The target is YcfL, an outer membrane lipoprotein from Vibrionaceae.

Target sequence: MKYLSILLFAFALTACSTTTSGISIESSNQNVVIGNSSLANRLSIERATVGHNNGLMKAGVPVTSKINSDLELQYRFYWYDGQGLEISGSDSPWRQFILHGKDTMTLQAMARSLEAKQYRIYIREANY

Starting minibinder: SREEKIRRLREHLSRKFRKQIEDNPELRADFEEKMDAAEADYEQGGDVSIVDMLMSNFLRRQRAKLGPESSIGSREAILAAAAIIRRFLQ

In silico complex, binder last:
């Protein structure tokens, strides 16, 4: 069996089903929470990725705008250990970017703790 | 108003978890940080989903601190908190 991704998907599904709204569960990524349904309708979220660099988890979330105008967005990563316990969030800064119309940008972050085994990203508009 | 709804939710949750928070300064700090974040986001138009996530994160930390046999932070407790959140915010 060369598809270890099955185990990763099963774990992610279990974590999301207990704590996250239906919008996060129904999106293409169980790792993504969107600030409201209006924003969720204007974004296309590609499958969230997990990589590693020197043992540290690397997150990647490709986000595409479905509209023609710019979106000013903010996002923040939340990191969790293998038990789903949030790792202290002092190292998870808010970040802001402009997503140009119809453009795609991959939101990336590196965990600062080797304990990080899962992540979620919260994406919201900078101005509601 | 959104400010009034989230303030009332925070007061309710503060009372619900008072004993655990009084006994554990780390849990108090975590609760306050998460409620501050939830208030800021909800007051500016955010959905209940971020409040759910932040409270789930708190409840799991509470369970880790109190022990694996605690009913606090269990699946049932997380679902109950989600229902309370919706009652106050929706």

All structures and binding effects described here are predicted by computation, and none has been measured in the lab.

## Candidate 1: K34L and S56T

K34L with S56T gives a large predicted loss. The binder's K34, in helix 2, forms a salt bridge with target E86 that leucine cannot make, while S56 in helix 3 has no lasting contact. The lost charge pair is the likelier cause, but the mutant has no reliable modelled placement to check this against.

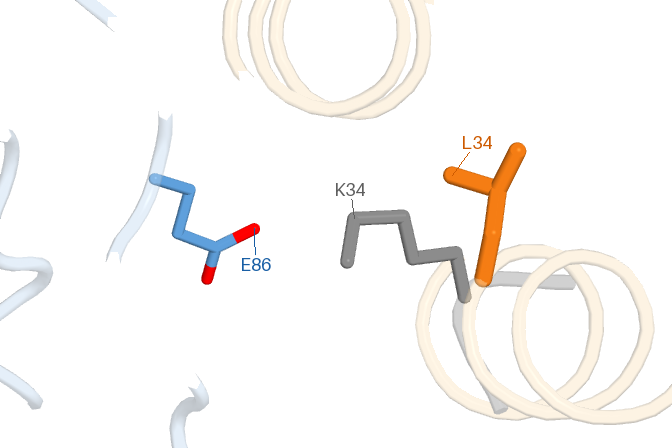
K34L near target E86, overlaid on the parent's pose, with the old side chain gray, the new one orange and target residues blue. In every panel, a dashed line is a polar contact in that particular model; the description keeps to bonds found in a majority of the models.

## Candidate 2: S49N and N57H

With S49N and N57H, predicted affinity decreases sharply. In binder helix 3, S49 only grazes the target, whereas N57 hydrogen bonds to target Y80 and rests against Y80 and E86. A bulkier histidine ring may not reproduce the amide's geometry, though the mutant complex is too uncertain to tell.

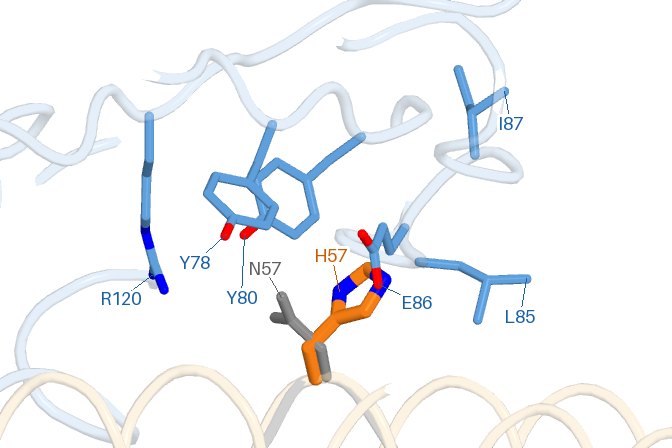
N57H overlaid on the parent's pose, among target residues including Y78, Y80 and E86.

## Candidate 3: R60K and I78E

R60K plus I78E is predicted to be advantageous, and this candidate becomes the parent sequence. Binder position 60, in helix 3, brushes target G84 and L85 as either arginine or lysine. Position 78, in helix 4, makes no steady contact before or after. The contacts don't explain the gain, and neither mutation can be credited alone.

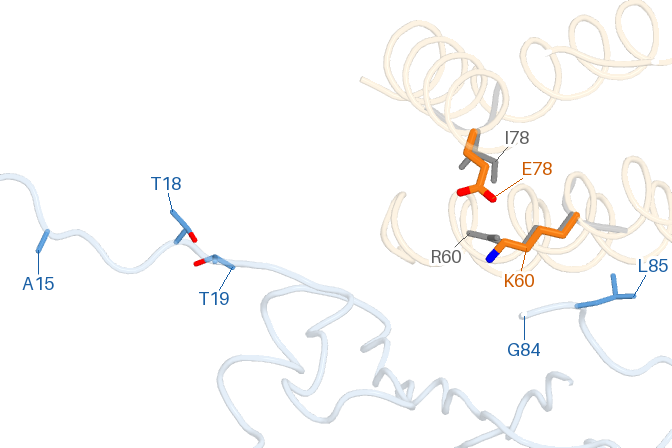
R60K and I78E, with target A15, T18, T19, G84 and L85.

## Candidate 4: Q44E and M53S

Q44E and M53S together score far below the parent sequence. The binder's Q44, in helix 2, leans on target Y128, and M53 in helix 3 lies against target Y78 and R120. Serine is too short to fill methionine's space, and glutamate adds a negative charge near the binder's own D41. Either could explain why no dependable binding mode emerges.

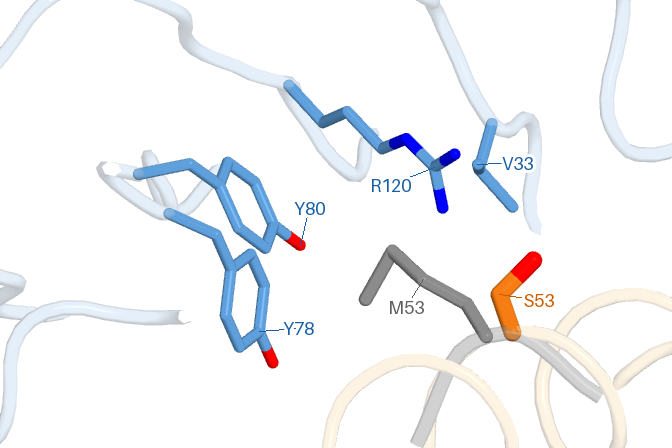
M53S overlaid on the parent's pose, with target V33, Y78, Y80 and R120.

## Candidate 5: D41P and D47S

Combining D41P with D47S is predicted to be severely damaging. Binder D41, in helix 2, sits against target Y122, hydrogen bonds to it and forms a salt bridge with R124. Proline supplies neither polar interaction and tends to break helices. Binder D47, in a loop, bonds backbone to backbone with target G35, which serine could in principle still do. That points toward D41P, although the new contacts cannot be resolved.

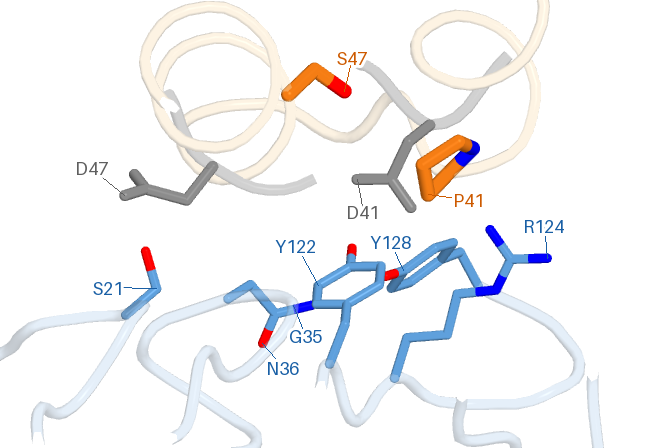
D41P and D47S overlaid on the parent's pose, with target residues including G35, Y122 and R124.

## Candidate 6: D41Y and D47F

D41Y with D47F makes a much poorer predicted binder. Two small acidic binder residues become large aromatics, and the complex no longer settles into a credible arrangement. Tyrosine can hydrogen bond but lacks the charge to pair with target R124, and phenylalanine may crowd the target's G35 loop. As with the previous candidate, removing both carboxylates is a plausible cause.

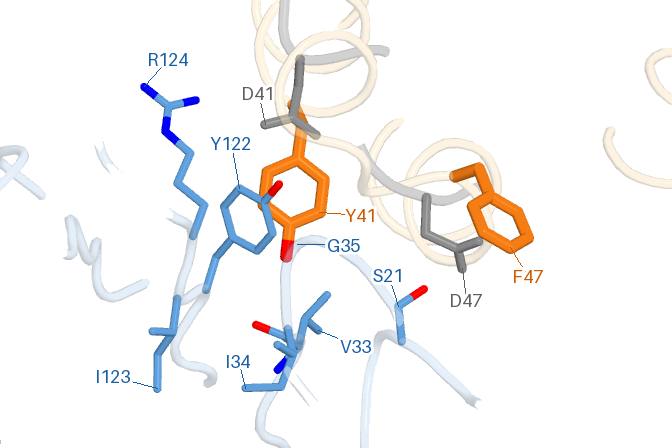
D41Y and D47F overlaid on the parent's pose, with target residues including G35, Y122 and R124.

## Candidate 7: G45A and L54I

Predicted affinity falls steeply with G45A and L54I, conservative as they look. Binder G45 lies in the loop after helix 2, skimming target G35 and N36, and L54 in helix 3 contacts target Y78. The loop may need a backbone shape that favors glycine, or isoleucine's branch near the backbone may fit poorly. With no trustworthy model of the mutant complex, both remain guesses.

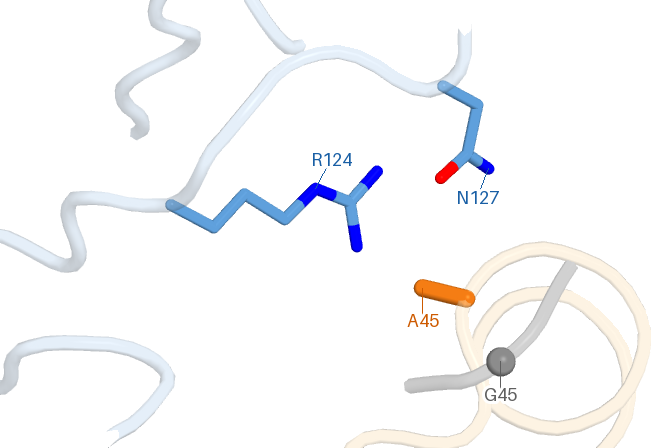
G45A, with target R124 and N127.

## Candidate 8: N57E and A64E

N57E and A64E bring a large predicted loss, leaving the binder's position undetermined. Glutamate at binder position 57 would replace the neutral hydrogen-bond partner of target Y80 with a negative charge next to target E86. Further along helix 3, A64 touches target L85, a hydrophobic neighbor that probably suits a methyl group better than a carboxylate.

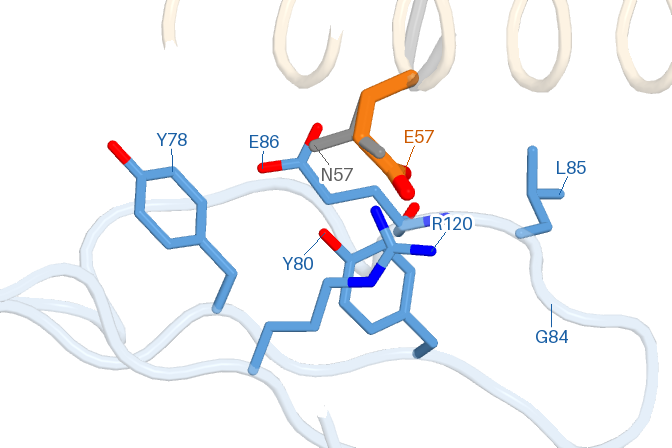
N57E overlaid on the parent's pose, with target residues including Y80, L85 and E86.

## Candidate 9: I50M and L54W

The I50M, L54W candidate scores well below the parent sequence. Both helix 3 positions gain contacts: M50 keeps isoleucine's partner, target Y122, and adds W94, while W54 keeps target Y78 and adds D91. But the binder moves, and its D41 loses both the hydrogen bond and the packing with Y122. The larger side chains seem to gain their contacts at the expense of the existing fit.

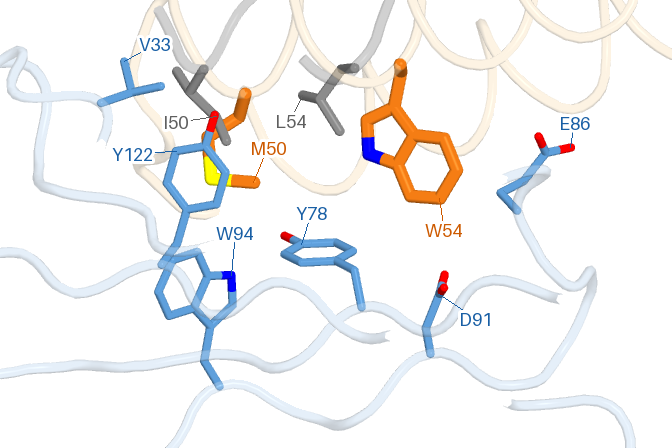
I50M and L54W, with target residues including Y78, D91, W94 and Y122.

## Candidate 10: Q44R and M53R

Q44R paired with M53R is predicted to be strongly damaging. In the parent sequence, Q44 contacts target Y128 and M53 nestles against target Y78 and R120. Arginine at 53 would put a positive charge beside R120 where a nonpolar chain used to be. The mutant cannot be placed with confidence, so this pair alone cannot show which arginine is responsible.

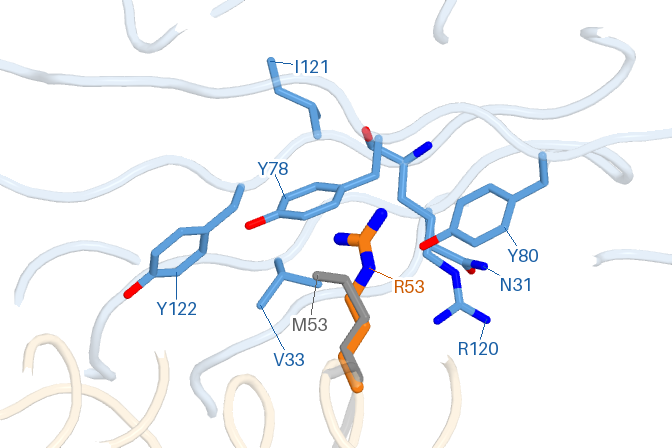
M53R overlaid on the parent's pose, with target residues including Y78, R120 and Y122.

## Candidate 11: Q44R and K60Q

With Q44R and K60Q, predicted affinity increases, and both mutations are carried into a new parent sequence. Where Q44 contacted target Y128, R44 lies along target R124 and hydrogen bonds to the backbone of E125 and A126. It sits near a like charge, but arginines can stack, and backbone carbonyls are good partners for their guanidinium groups.

Binder Q60 grazes target G84 and L85 just as lysine did. The contacts therefore suggest R44 as the source of the gain, though it is not tested alone. They also make M53R the likelier problem in candidate 10.

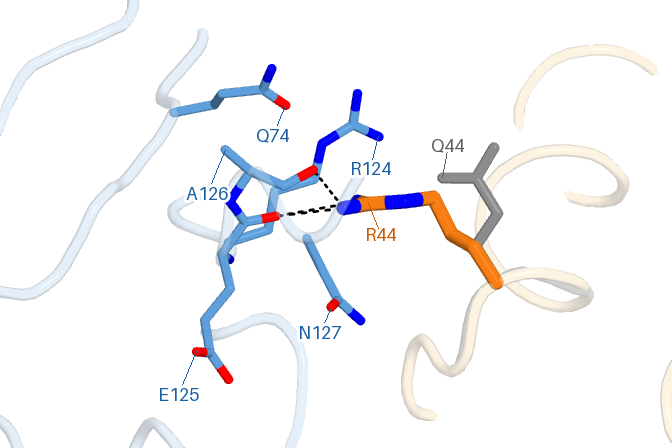
Q44R with the old binder overlaid on the new pose, beside target Q74, R124, E125, A126 and N127.

## Candidate 12: G45S and R87E

A large predicted loss follows G45S and R87E. Binder position 45 trades its light contact with target G35 and N36 for a faint one with Y122, while position 87 in helix 4 has no steady contact either way. The binder repositions, losing the hydrogen bonds from its D41 to target Y122 and from its D47 to target G35. Together with candidate 7, this suggests the loop needs glycine.

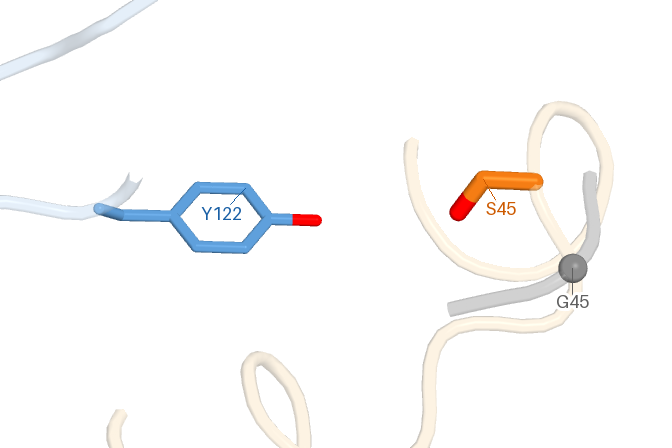
G45S, with target Y122.

## Candidate 13: A64E and R86I

A64E with R86I is a far poorer predicted binder than the parent sequence, and its docking is unresolved. Binder R86, in helix 4, has no persistent target contact, while A64E again puts a charge against target L85. Two losses sharing A64E make it a suspect, although its companion mutations could also contribute.

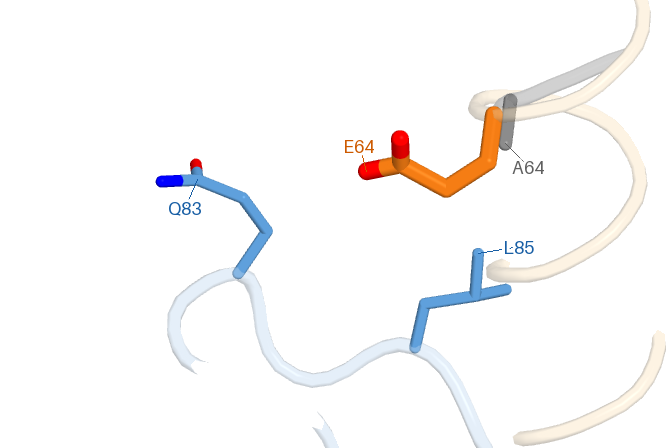
A64E overlaid on the parent's pose, with target Q83 and L85.

## Candidate 14: A83P and R86M

Introducing A83P and R86M decreases predicted affinity greatly. Neither helix 4 position holds a contact with the target before or after, yet the binder sits differently and its R61 comes away from target L85. The effect is presumably indirect, perhaps because proline distorts helix 4 and disturbs its support of the binding helices.

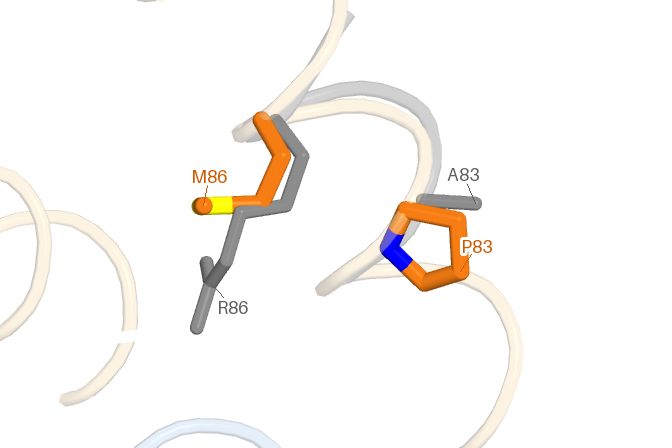
A83P and R86M with the old binder overlaid on the new pose, and no target residue near enough to draw.

## Candidate 15: K34H and A82I

K34H and A82I score far below the parent sequence, with no convincing bound arrangement. Histidine is shorter than lysine and mostly neutral, so binder position 34 probably loses its salt bridge to target E86, as with leucine in candidate 1. Binder A82 has no steady target contact, but isoleucine there could crowd helix 4 against the rest of the fold.

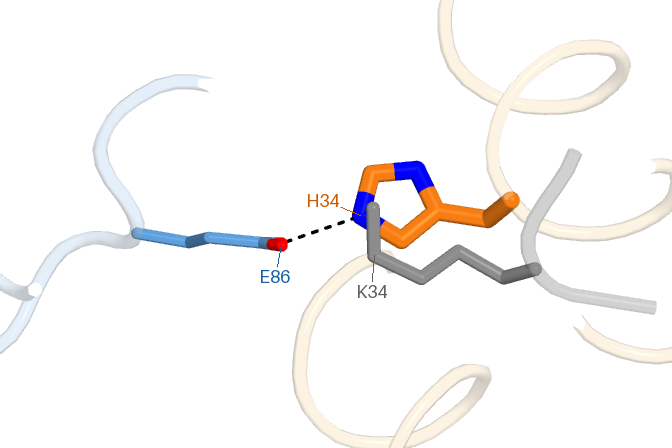
K34H, with target E86.

## Candidate 16: M53F and L79W

M53F plus L79W is predicted to be highly damaging. Binder F53 retains methionine's contacts with target Y78 and R120 and also reaches V33, while position 79 in helix 4 still makes none that last. However, the binder slips, so its D41 no longer rests against target Y122, nor its R61 against target L85. A rigid ring may fit less well than flexible methionine, or the tryptophan may strain the fold.

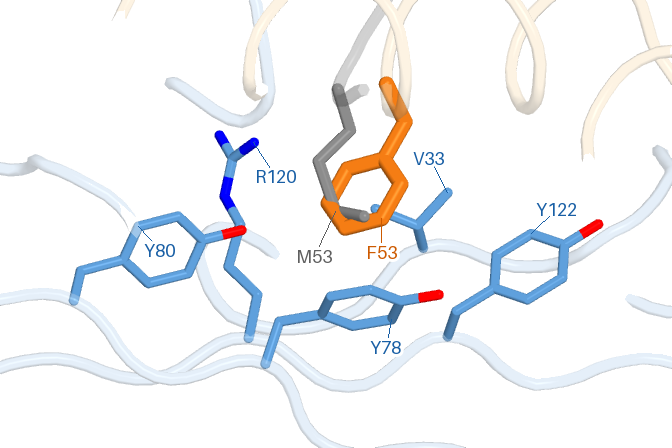
M53F, with target V33, Y78, Y80, R120 and Y122.

## Candidate 17: G46V and R61Y

G46V and R61Y produce a large predicted loss. Binder R61, in helix 3, lies against target L85 and hydrogen bonds to the backbone of E86, a combination that stiff tyrosine is unlikely to match. Valine at 46 replaces a loop glycine that skims target G35 and Y122, and may restrict the turn. The mutant's placement is too doubtful to separate these effects.

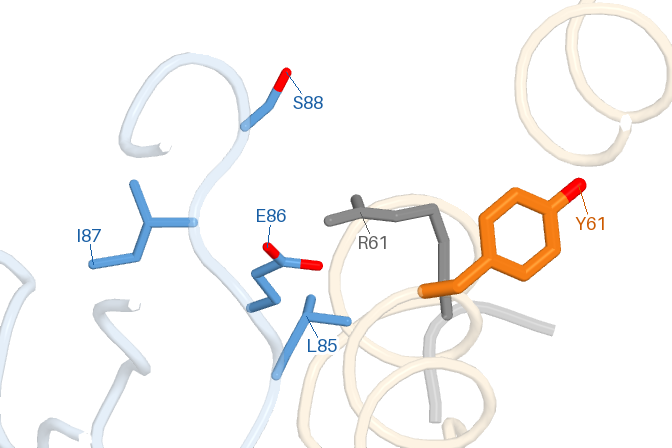
R61Y overlaid on the parent's pose, with target L85, E86, I87 and S88.

## The resulting design

The best design is candidate 11, which differs from the start by Q44R, R60Q (by way of lysine) and I78E. It is a much better predicted binder than the starting sequence, and its interface is modelled with confidence.

Final sequence: SREEKIRRLREHLSRKFRKQIEDNPELRADFEEKMDAAEADYERGGDVSIVDMLMSNFLQRQRAKLGPESSIGSREAELAAAAIIRRFLQ

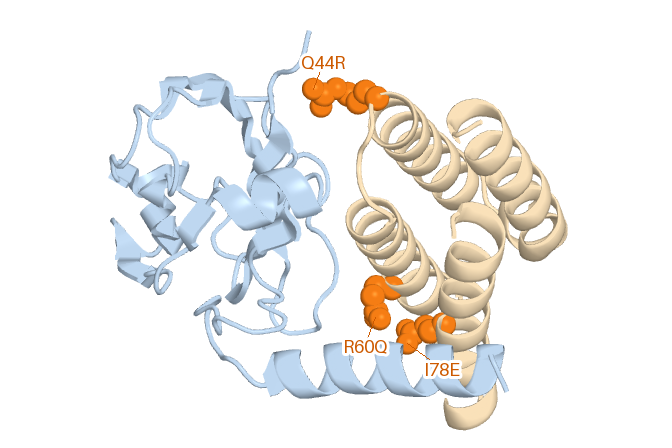
The whole final complex, with the target pale blue, the binder pale orange and side chains that differ from the start as orange spheres.

## What the predictions favor

Every mutation here comes in a pair, so preferences at single positions are inferences. On binder helix 2, the predictions favor lysine at 34 to pair with target E86, and aspartate at 41 to engage target Y122 and R124. Arginine at 44 suits the backbone of target E125 and A126. The following loop does best with G45 and G46 intact and D47 bonded through its backbone to target G35.

Helix 3 calls for medium-sized nonpolar side chains: I50 against target Y122, M53 against Y78 and R120, and L54 against Y78. It also favors a neutral amide at 57 for target Y80, arginine at 61 for L85 and the E86 backbone, and a small alanine at 64 beside L85. Binder position 60 is peripheral and accepts arginine, lysine or glutamine.

The changes to avoid are removing the salt bridges, placing like charges at binder positions 53 or 57, and putting proline in a helix. Larger hydrophobic side chains are also disfavored, since the contacts they add come with a displaced binder and the loss of established interactions.